Client: The target is a DUF86 domain-containing protein from an Actinomycetes bacterium.

Target sequence: MDRDRVLAKLDQLRGYLEELRSLVPGSFEGYVRPPVRRACERPLQIVVEAAVDTCALMVAGLRLGLPAEEDDLFSKLADAGVSTADMAERLREMKGLRNLLAHDYPRVDDRIVFETLRSGLGDLEAFMEQVARYPRERASG

Starting nanobody: QVQLQESGGGLVQAGGSLRLSCAASGNTSSIVTMGWYRQAPGKEREFVAAILRRGRAAYADSVKGRFTISRDNAKNTVYLQMNSLKPEDTAVYYCASNSREYWGQGTQVTVSS

Predicted structure:
């Protein structure tokens, strides 16, 4: 049940990530065109949301306690050995960027978003691999 | 709830260098990006450089290769090393956090020929 939900979320995350990679142009000039920029920003937000949801499912499934806030999810998984401490920091950064993209008034600088799309999506792939390798039913023995 | 304080501006000859600093205080744990913008007289404020907490950085084309942004998270401070300065770099430089959410007061940089 929890295992099936985690695996389904990882499949969703993989699909979103593949789609996002296919949309990212090879140059910043291509990225800043309004149709292209808009086409990338929402999938980036969706991918980050799916990663957070995966963390929440794992925290609940492993009974690691209720998080006080979303950032606690990342620490709980690292403390439990699901992901590394470095991965927790990578996820916090990505979530912070997602939160900035969600705000209408303070705009996130297009250059930093493009650089993240160009060179940072591997963090989410590494997260997926860490979760996929972790046995979900260890304590049920 | 974030306060930003720039320093390091001044007058410099073309070809010279300056290092700007921006110290953040208040709720610094909420800061995702820090960066620099600049505004020359009669012009729009423009992006110069920005940096994420883990060091990933981006630059305006006009400064790439000449300017380097860096961050000391322990001091909640971001730096802009400006080399090979040109008269067209003359502007008030503003530190900003989370893109354009919070701003410093600005520091004047003047590059003379």
């Amino acid at each position: 049940m929890d295992r099936d939900r985690v695996l389904a979320k990882l499949d969703q995350l993989r699909g979103y990530l593949e789609e996002l990679r296919s949309l990212v142009p090879g140059s910043f000039e291509g990225y800043v065109r309004p149709p292209v920029r808009r086409a990338c920003e929402r999938p980036l937000q969706i991918v980050v949301e799916a990663a957070v949801d995966t963390c929440a499912l794992m925290v609940a499934g492993l009974r690691l306690g209720l998080p006080a806030e979303e950032d606690d999810l990342f620490s709980k998984l690292a403390d439990a050995g699901v992901s590394t401490a470095d991965m927790a920091e990578r996820l916090r950064e990505m979530k912070g960027l997602r939160n900035l993209l969600a705000h209408d008034y303070p705009r996130v600088d297009d250059r930093i978003v493009f650089e993240t799309l160009r060179s940072g999506l591997g963090d989410l792939e590494a997260f997926m691999e860490q979760v996929a390798r972790y046995p979900r039913e260890r304590a049920s023995g | 709830q974030v306060q930003l304080q720039e320093s390091g501006g001044g007058l410099v000859q073309a070809g010279g260098s300056l290092r700007l600093s921006c110290a953040a205080s208040g709720n610094t744990s909420s800061i995702v990006t820090m960066g620099w913008y600049r505004q020359a007289p009669g012009k729009e404020r423009e992006f110069v450089a920005a940096i994420l907490r883990r060091g990933r950085a981006a630059y305006a084309d006009s400064v790439k290769g000449r300017f380097t942004i860096s961050r000391d998270n322990a001091k909640n401070t971001v730096y802009l090393q400006m080399n090979s300065l040109k008269p067209e770099d003359t502007a008030v430089y503003y530190c900003a956090s989370n893109s354009r959410e919070y701003w410093g007061q600005g520091t004047q940089v003047t590059v003379s020929s």

Consultant: All structures and binding outcomes here are computed predictions, and none has been measured.

Client: Numbering sequentially along each chain, the nanobody's CDR1 Val32 rests against the target's Gly96 and Leu100. Is V32M beneficial?

Consultant: No, it is predicted to be detrimental. The variant has no reliable docked position. Methionine may be too long to fit against that helix.

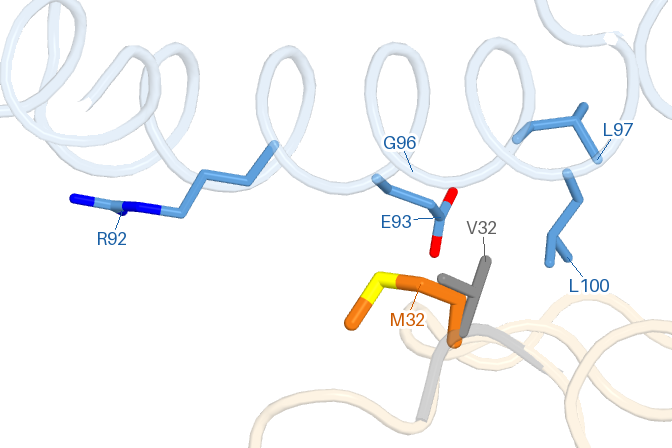
V32M overlaid on the baseline pose near Gly96 and Leu100, with the old side chain gray, the new orange and target residues blue. Throughout, dashed lines are the polar contacts of just the one model drawn; the description keeps to bonds found in a majority of the models.

Client: Does V32Y with L52V improve binding? Leu52, in CDR2, lies against the target's Glu93 and Ile112.

Consultant: No, predicted binding worsens, and the pose is uncertain. Tyrosine could crowd the helix, or valine could fall short of Ile112.

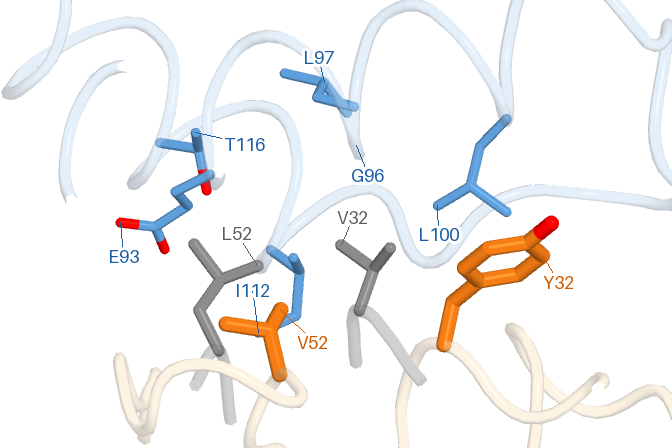
V32Y and L52V near target Glu93, Gly96, Leu100 and Ile112.

Client: Would T33P with I51V disrupt binding? Thr33 in CDR1 grazes the target's Leu100, and Ile51 in CDR2 grazes Ile112.

Consultant: Yes, computed binding suffers, with no dependable pose. Such light contacts explain little, though either substitution might disturb its loop's support.

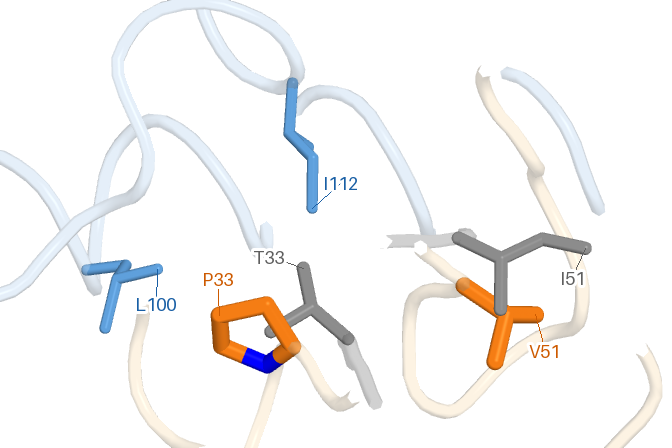
T33P and I51V near target Leu100 and Ile112.

Client: CDR2's Arg56 forms a salt bridge with the target's Glu93 and leans on Glu115. Does binding go down after R56Y?

Consultant: Yes, it is expected to. The placement is uncertain, but neutral tyrosine presumably suits this acidic patch less well.

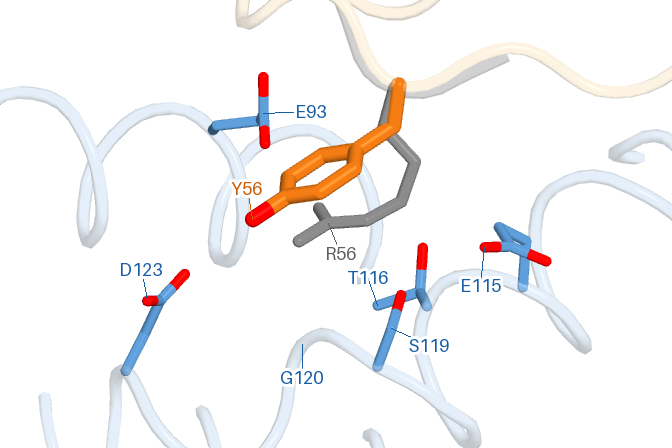
R56Y overlaid on the baseline pose near target Glu93, Glu115 and Asp123.

Client: CDR3's Ser99 hydrogen-bonds to the target backbone at Arg107 and Asp109 and touches Val108. Does the S99M variant hold on more tightly?

Consultant: Seemingly not; its modelled grip loosens, and no convincing pose emerges. There may be little room beside that target loop.

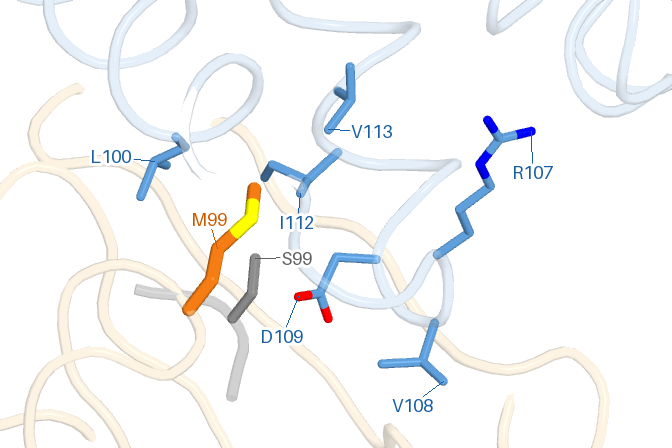
S99M near target Arg107, Val108 and Asp109.

Client: Does R56G with N98S bind less or more avidly than the baseline? It replaces the arginine paired with Glu93, and CDR3's Asn98, which touches the target's Leu100.

Consultant: Less avidly, by prediction, with docking unresolved. Both side chains shrink, so either lost contact could be responsible.

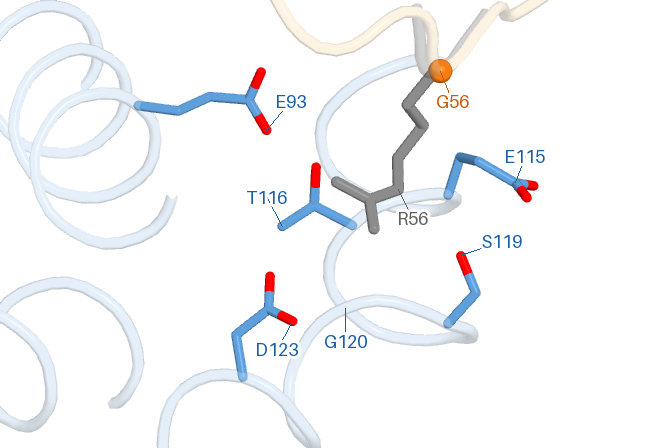
R56G overlaid on the baseline pose near target Glu93 and Glu115.

Client: Ala58 in CDR2 nestles against the target's Arg111 and Ile112. Is A58R beneficial?

Consultant: No, it is computed to be detrimental. The pose is unreliable, but arginine would plausibly bring excess bulk and a like charge beside Arg111.

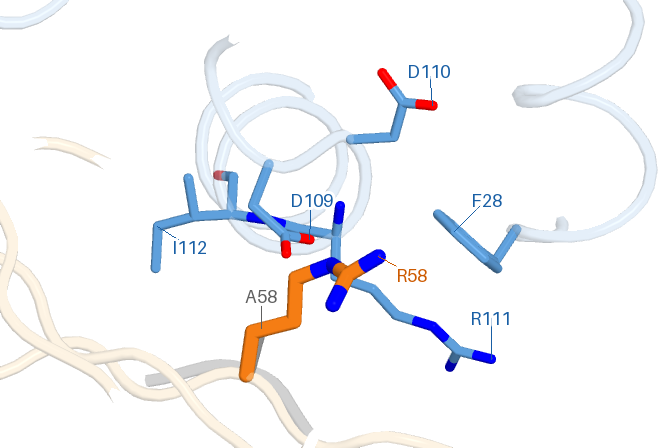
A58R overlaid on the baseline pose near target Arg111 and Ile112.

Client: Its neighbor Ala57 only brushes the target's Ile112 and Glu115. Does A57I improve binding?

Consultant: No, predicted binding is worse, without a settled pose. The contacts don't explain why.

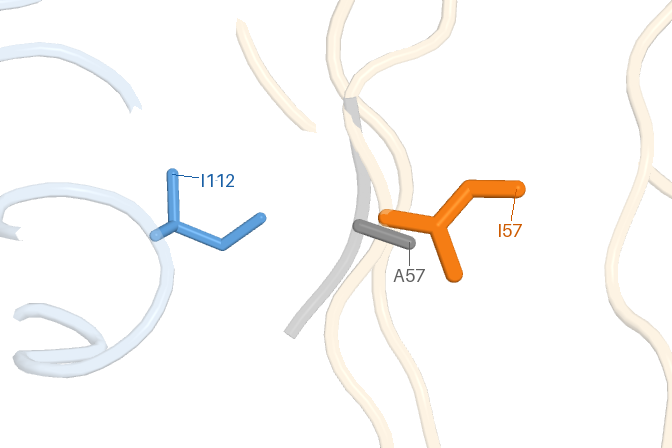
A57I near target Ile112.

Client: Would S99G disrupt binding? It removes the serine hydroxyl beside the target's Arg107 to Asp109 loop.

Consultant: No, it enhances predicted binding and becomes the baseline. Gly99 only skims Arg107 and Val108, so serine's hydrogen bonds appear dispensable. Given the methionine result, small size or flexibility may help CDR3 settle here.

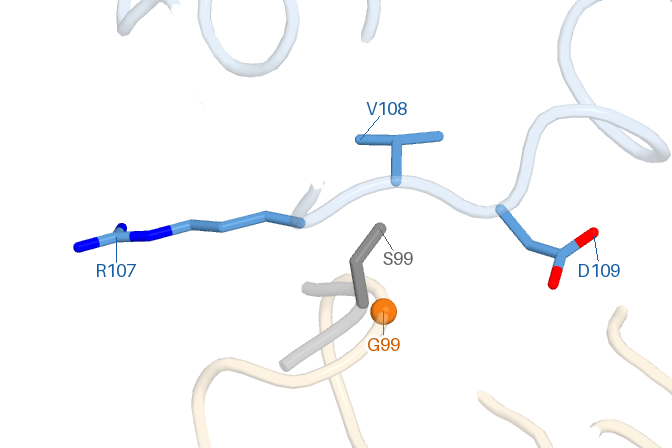
S99G near target Arg107, Val108 and Asp109.

Client: Does binding go down after L52N with R56I? Leu52 touches the target's Glu93 and Ile112, while Arg56 now contacts Glu93, Glu115, Thr116 and Ser119.

Consultant: Yes, it falls steeply in the prediction, leaving no trustworthy pose. Losing a hydrophobic contact, a salt bridge or both could account for that.

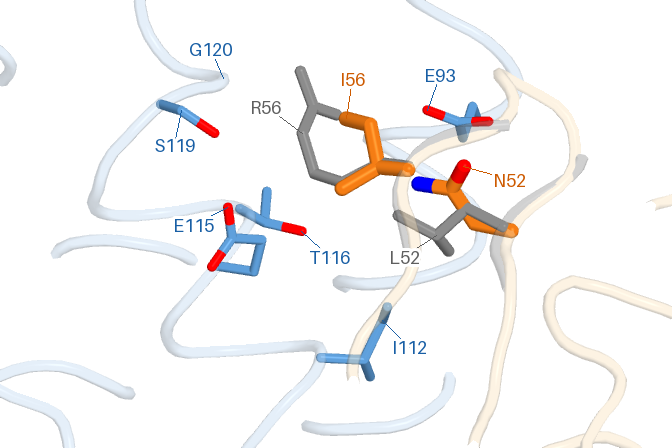
L52N and R56I overlaid on the baseline pose near target Glu93, Ile112 and Glu115.

Client: With N98S alone, replacing the asparagine against the target's Leu100, does the variant hold on more tightly?

Consultant: Seemingly not; its predicted grip loosens greatly, and its placement is unclear. Serine may be too short to cover that leucine, or may alter CDR3's shape.

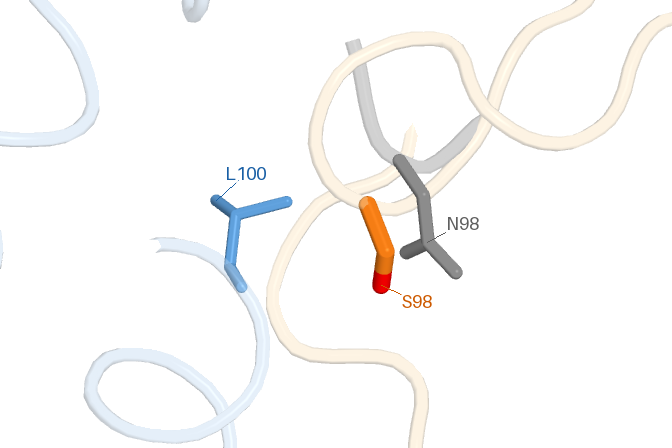
N98S near target Leu100.

Client: Does T28V with E101L bind less or more avidly? Thr28 in CDR1 has no lasting target contact, while Glu101 in CDR3 forms a salt bridge with the target's Arg107.

Consultant: More avidly, as modelled, so both enter the baseline. Neither new residue touches the target consistently, so the contacts don't explain the gain, and neither can be credited alone.

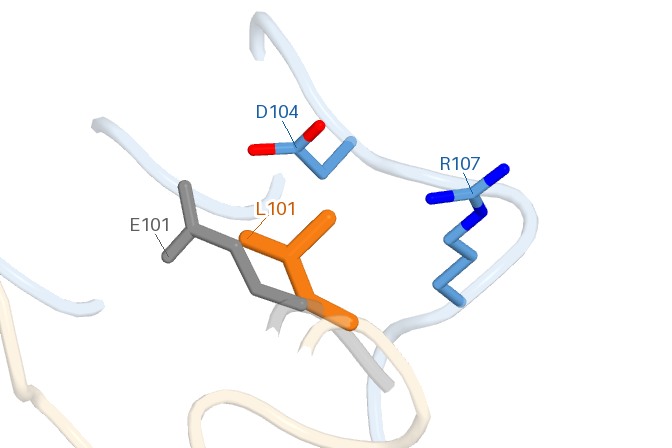
E101L near target Asp104 and Arg107.

Client: CDR2's Arg54 forms a salt bridge with the target's Asp86, touches Glu89 and Glu93, and has a backbone hydrogen bond to Glu93. Is R54L beneficial?

Consultant: Yes, it is predicted to be, and it joins the baseline. Leu54 gives up the salt bridge, keeps the hydrogen bond and lies against Glu89, Arg90 and Glu93. It probably packs on their hydrocarbon stems without bringing a positive charge near Arg90.

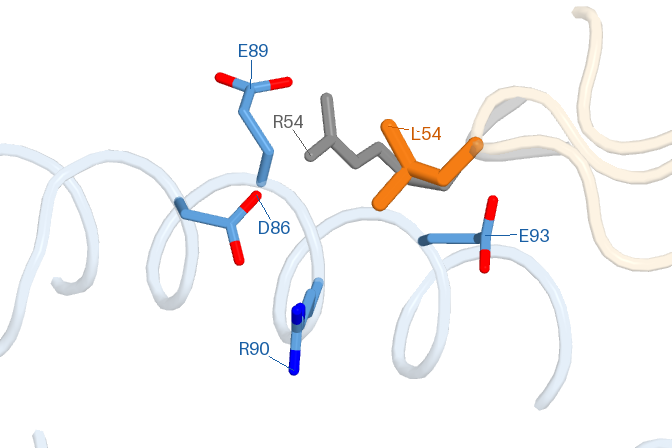
R54L near target Asp86, Glu89, Arg90 and Glu93.

Client: In this baseline, Arg56 bridges the target's Glu93 and Asp123 and touches Glu115 and Thr116. Does R56K improve binding?

Consultant: No, computed binding is far worse. Lys56 retains only the Thr116 contact, and the nanobody's Arg100 loses a hydrogen bond to the backbone of target Pro106. Charge alone seems insufficient; arginine's longer reach and forked tip probably let it span both acids.

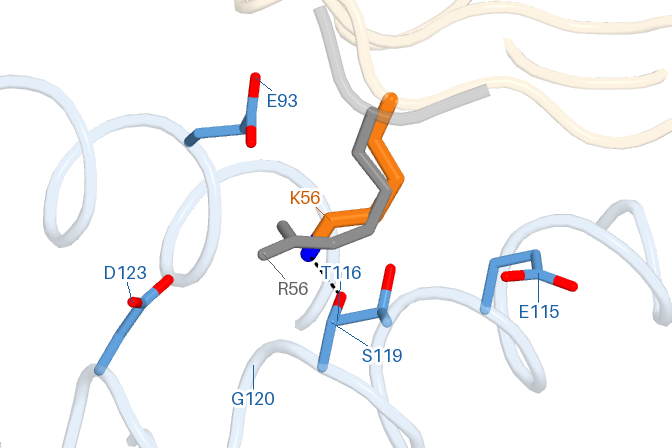
R56K near target Glu93, Thr116 and Asp123.

Client: Would A50N with A58Y disrupt binding? In CDR2, Ala50 grazes the target's Ile112, and Ala58 sits against Arg111 and Ile112.

Consultant: Yes, severely in the prediction, with no credible pose. Crowding around Ile112 would fit the A58R result, although either substitution could be the cause.

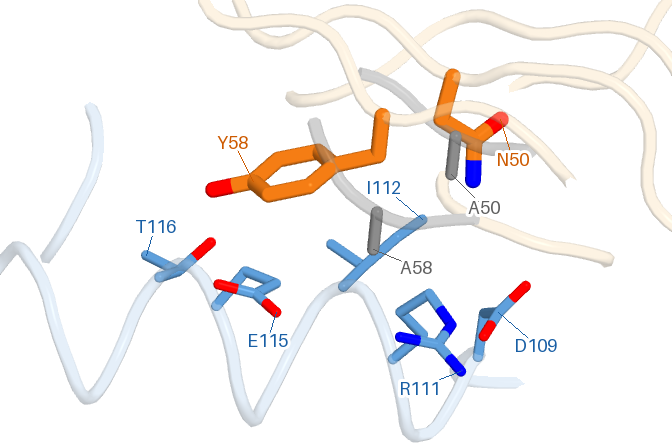
A50N and A58Y near target Arg111 and Ile112.

Client: Does binding go down after L52K, which replaces the leucine against the target's Glu93 and Ile112?

Consultant: Yes, it is expected to drop sharply, and docking is uncertain. Although Glu93 offers an opposite charge, Ile112 likely needs a nonpolar partner of leucine's size.

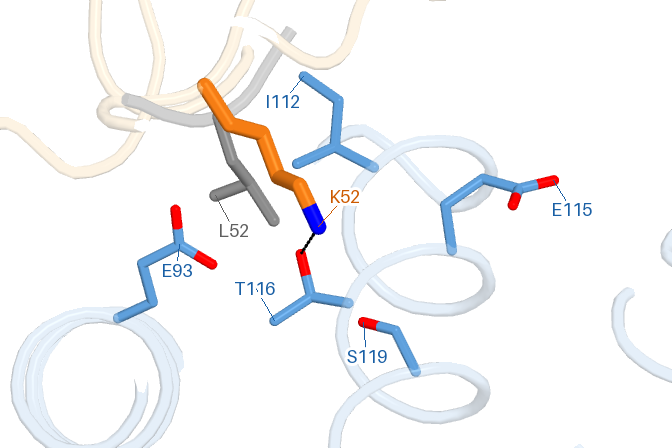
L52K near target Glu93 and Ile112.

Client: Which design is best overall?

Consultant: The one carrying T28V, R54L, S99G and E101L. Its interface is confidently modelled, and its predicted binding is far better than the starting nanobody's.

Final sequence: QVQLQESGGGLVQAGGSLRLSCAASGNVSSIVTMGWYRQAPGKEREFVAAILRLGRAAYADSVKGRFTISRDNAKNTVYLQMNSLKPEDTAVYYCASNGRLYWGQGTQVTVSS

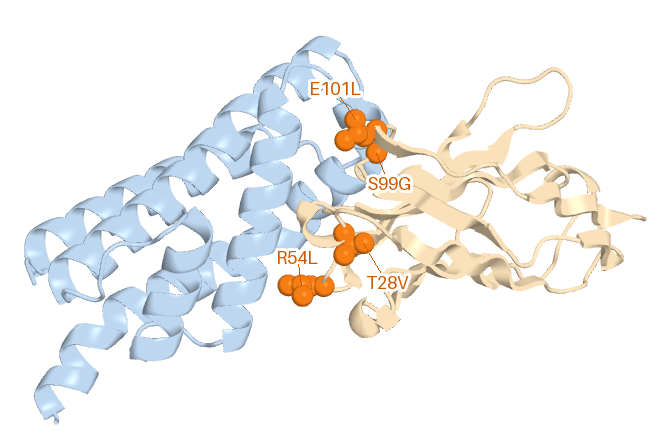
The final complex, with the target pale blue, the nanobody pale orange and the substituted side chains as orange spheres.

Client: What does this target want from a binder?

Consultant: The predictions favor arginine at nanobody position 56, spanning the target's Glu93 and Asp123, and leucines at 52 and 54, against Ile112 and the Glu89 to Glu93 stretch. They favor compact Val32 and Asn98 beside the target's Leu100, small Ala58 against Arg111 and Ile112, and glycine at 99.

The final model also has the nanobody's Tyr37, Phe47 and Arg100 engaging target Asp109, and Tyr59 and Asp61 engaging Arg111, though none of these was varied.

The predictions argue against added bulk at 32, 57, 58 or 99, lysine at 52, serine at 98, and replacing Arg56, even with lysine. Salt bridges need judging individually, since those at 54 and 101 were shed as predicted binding improved.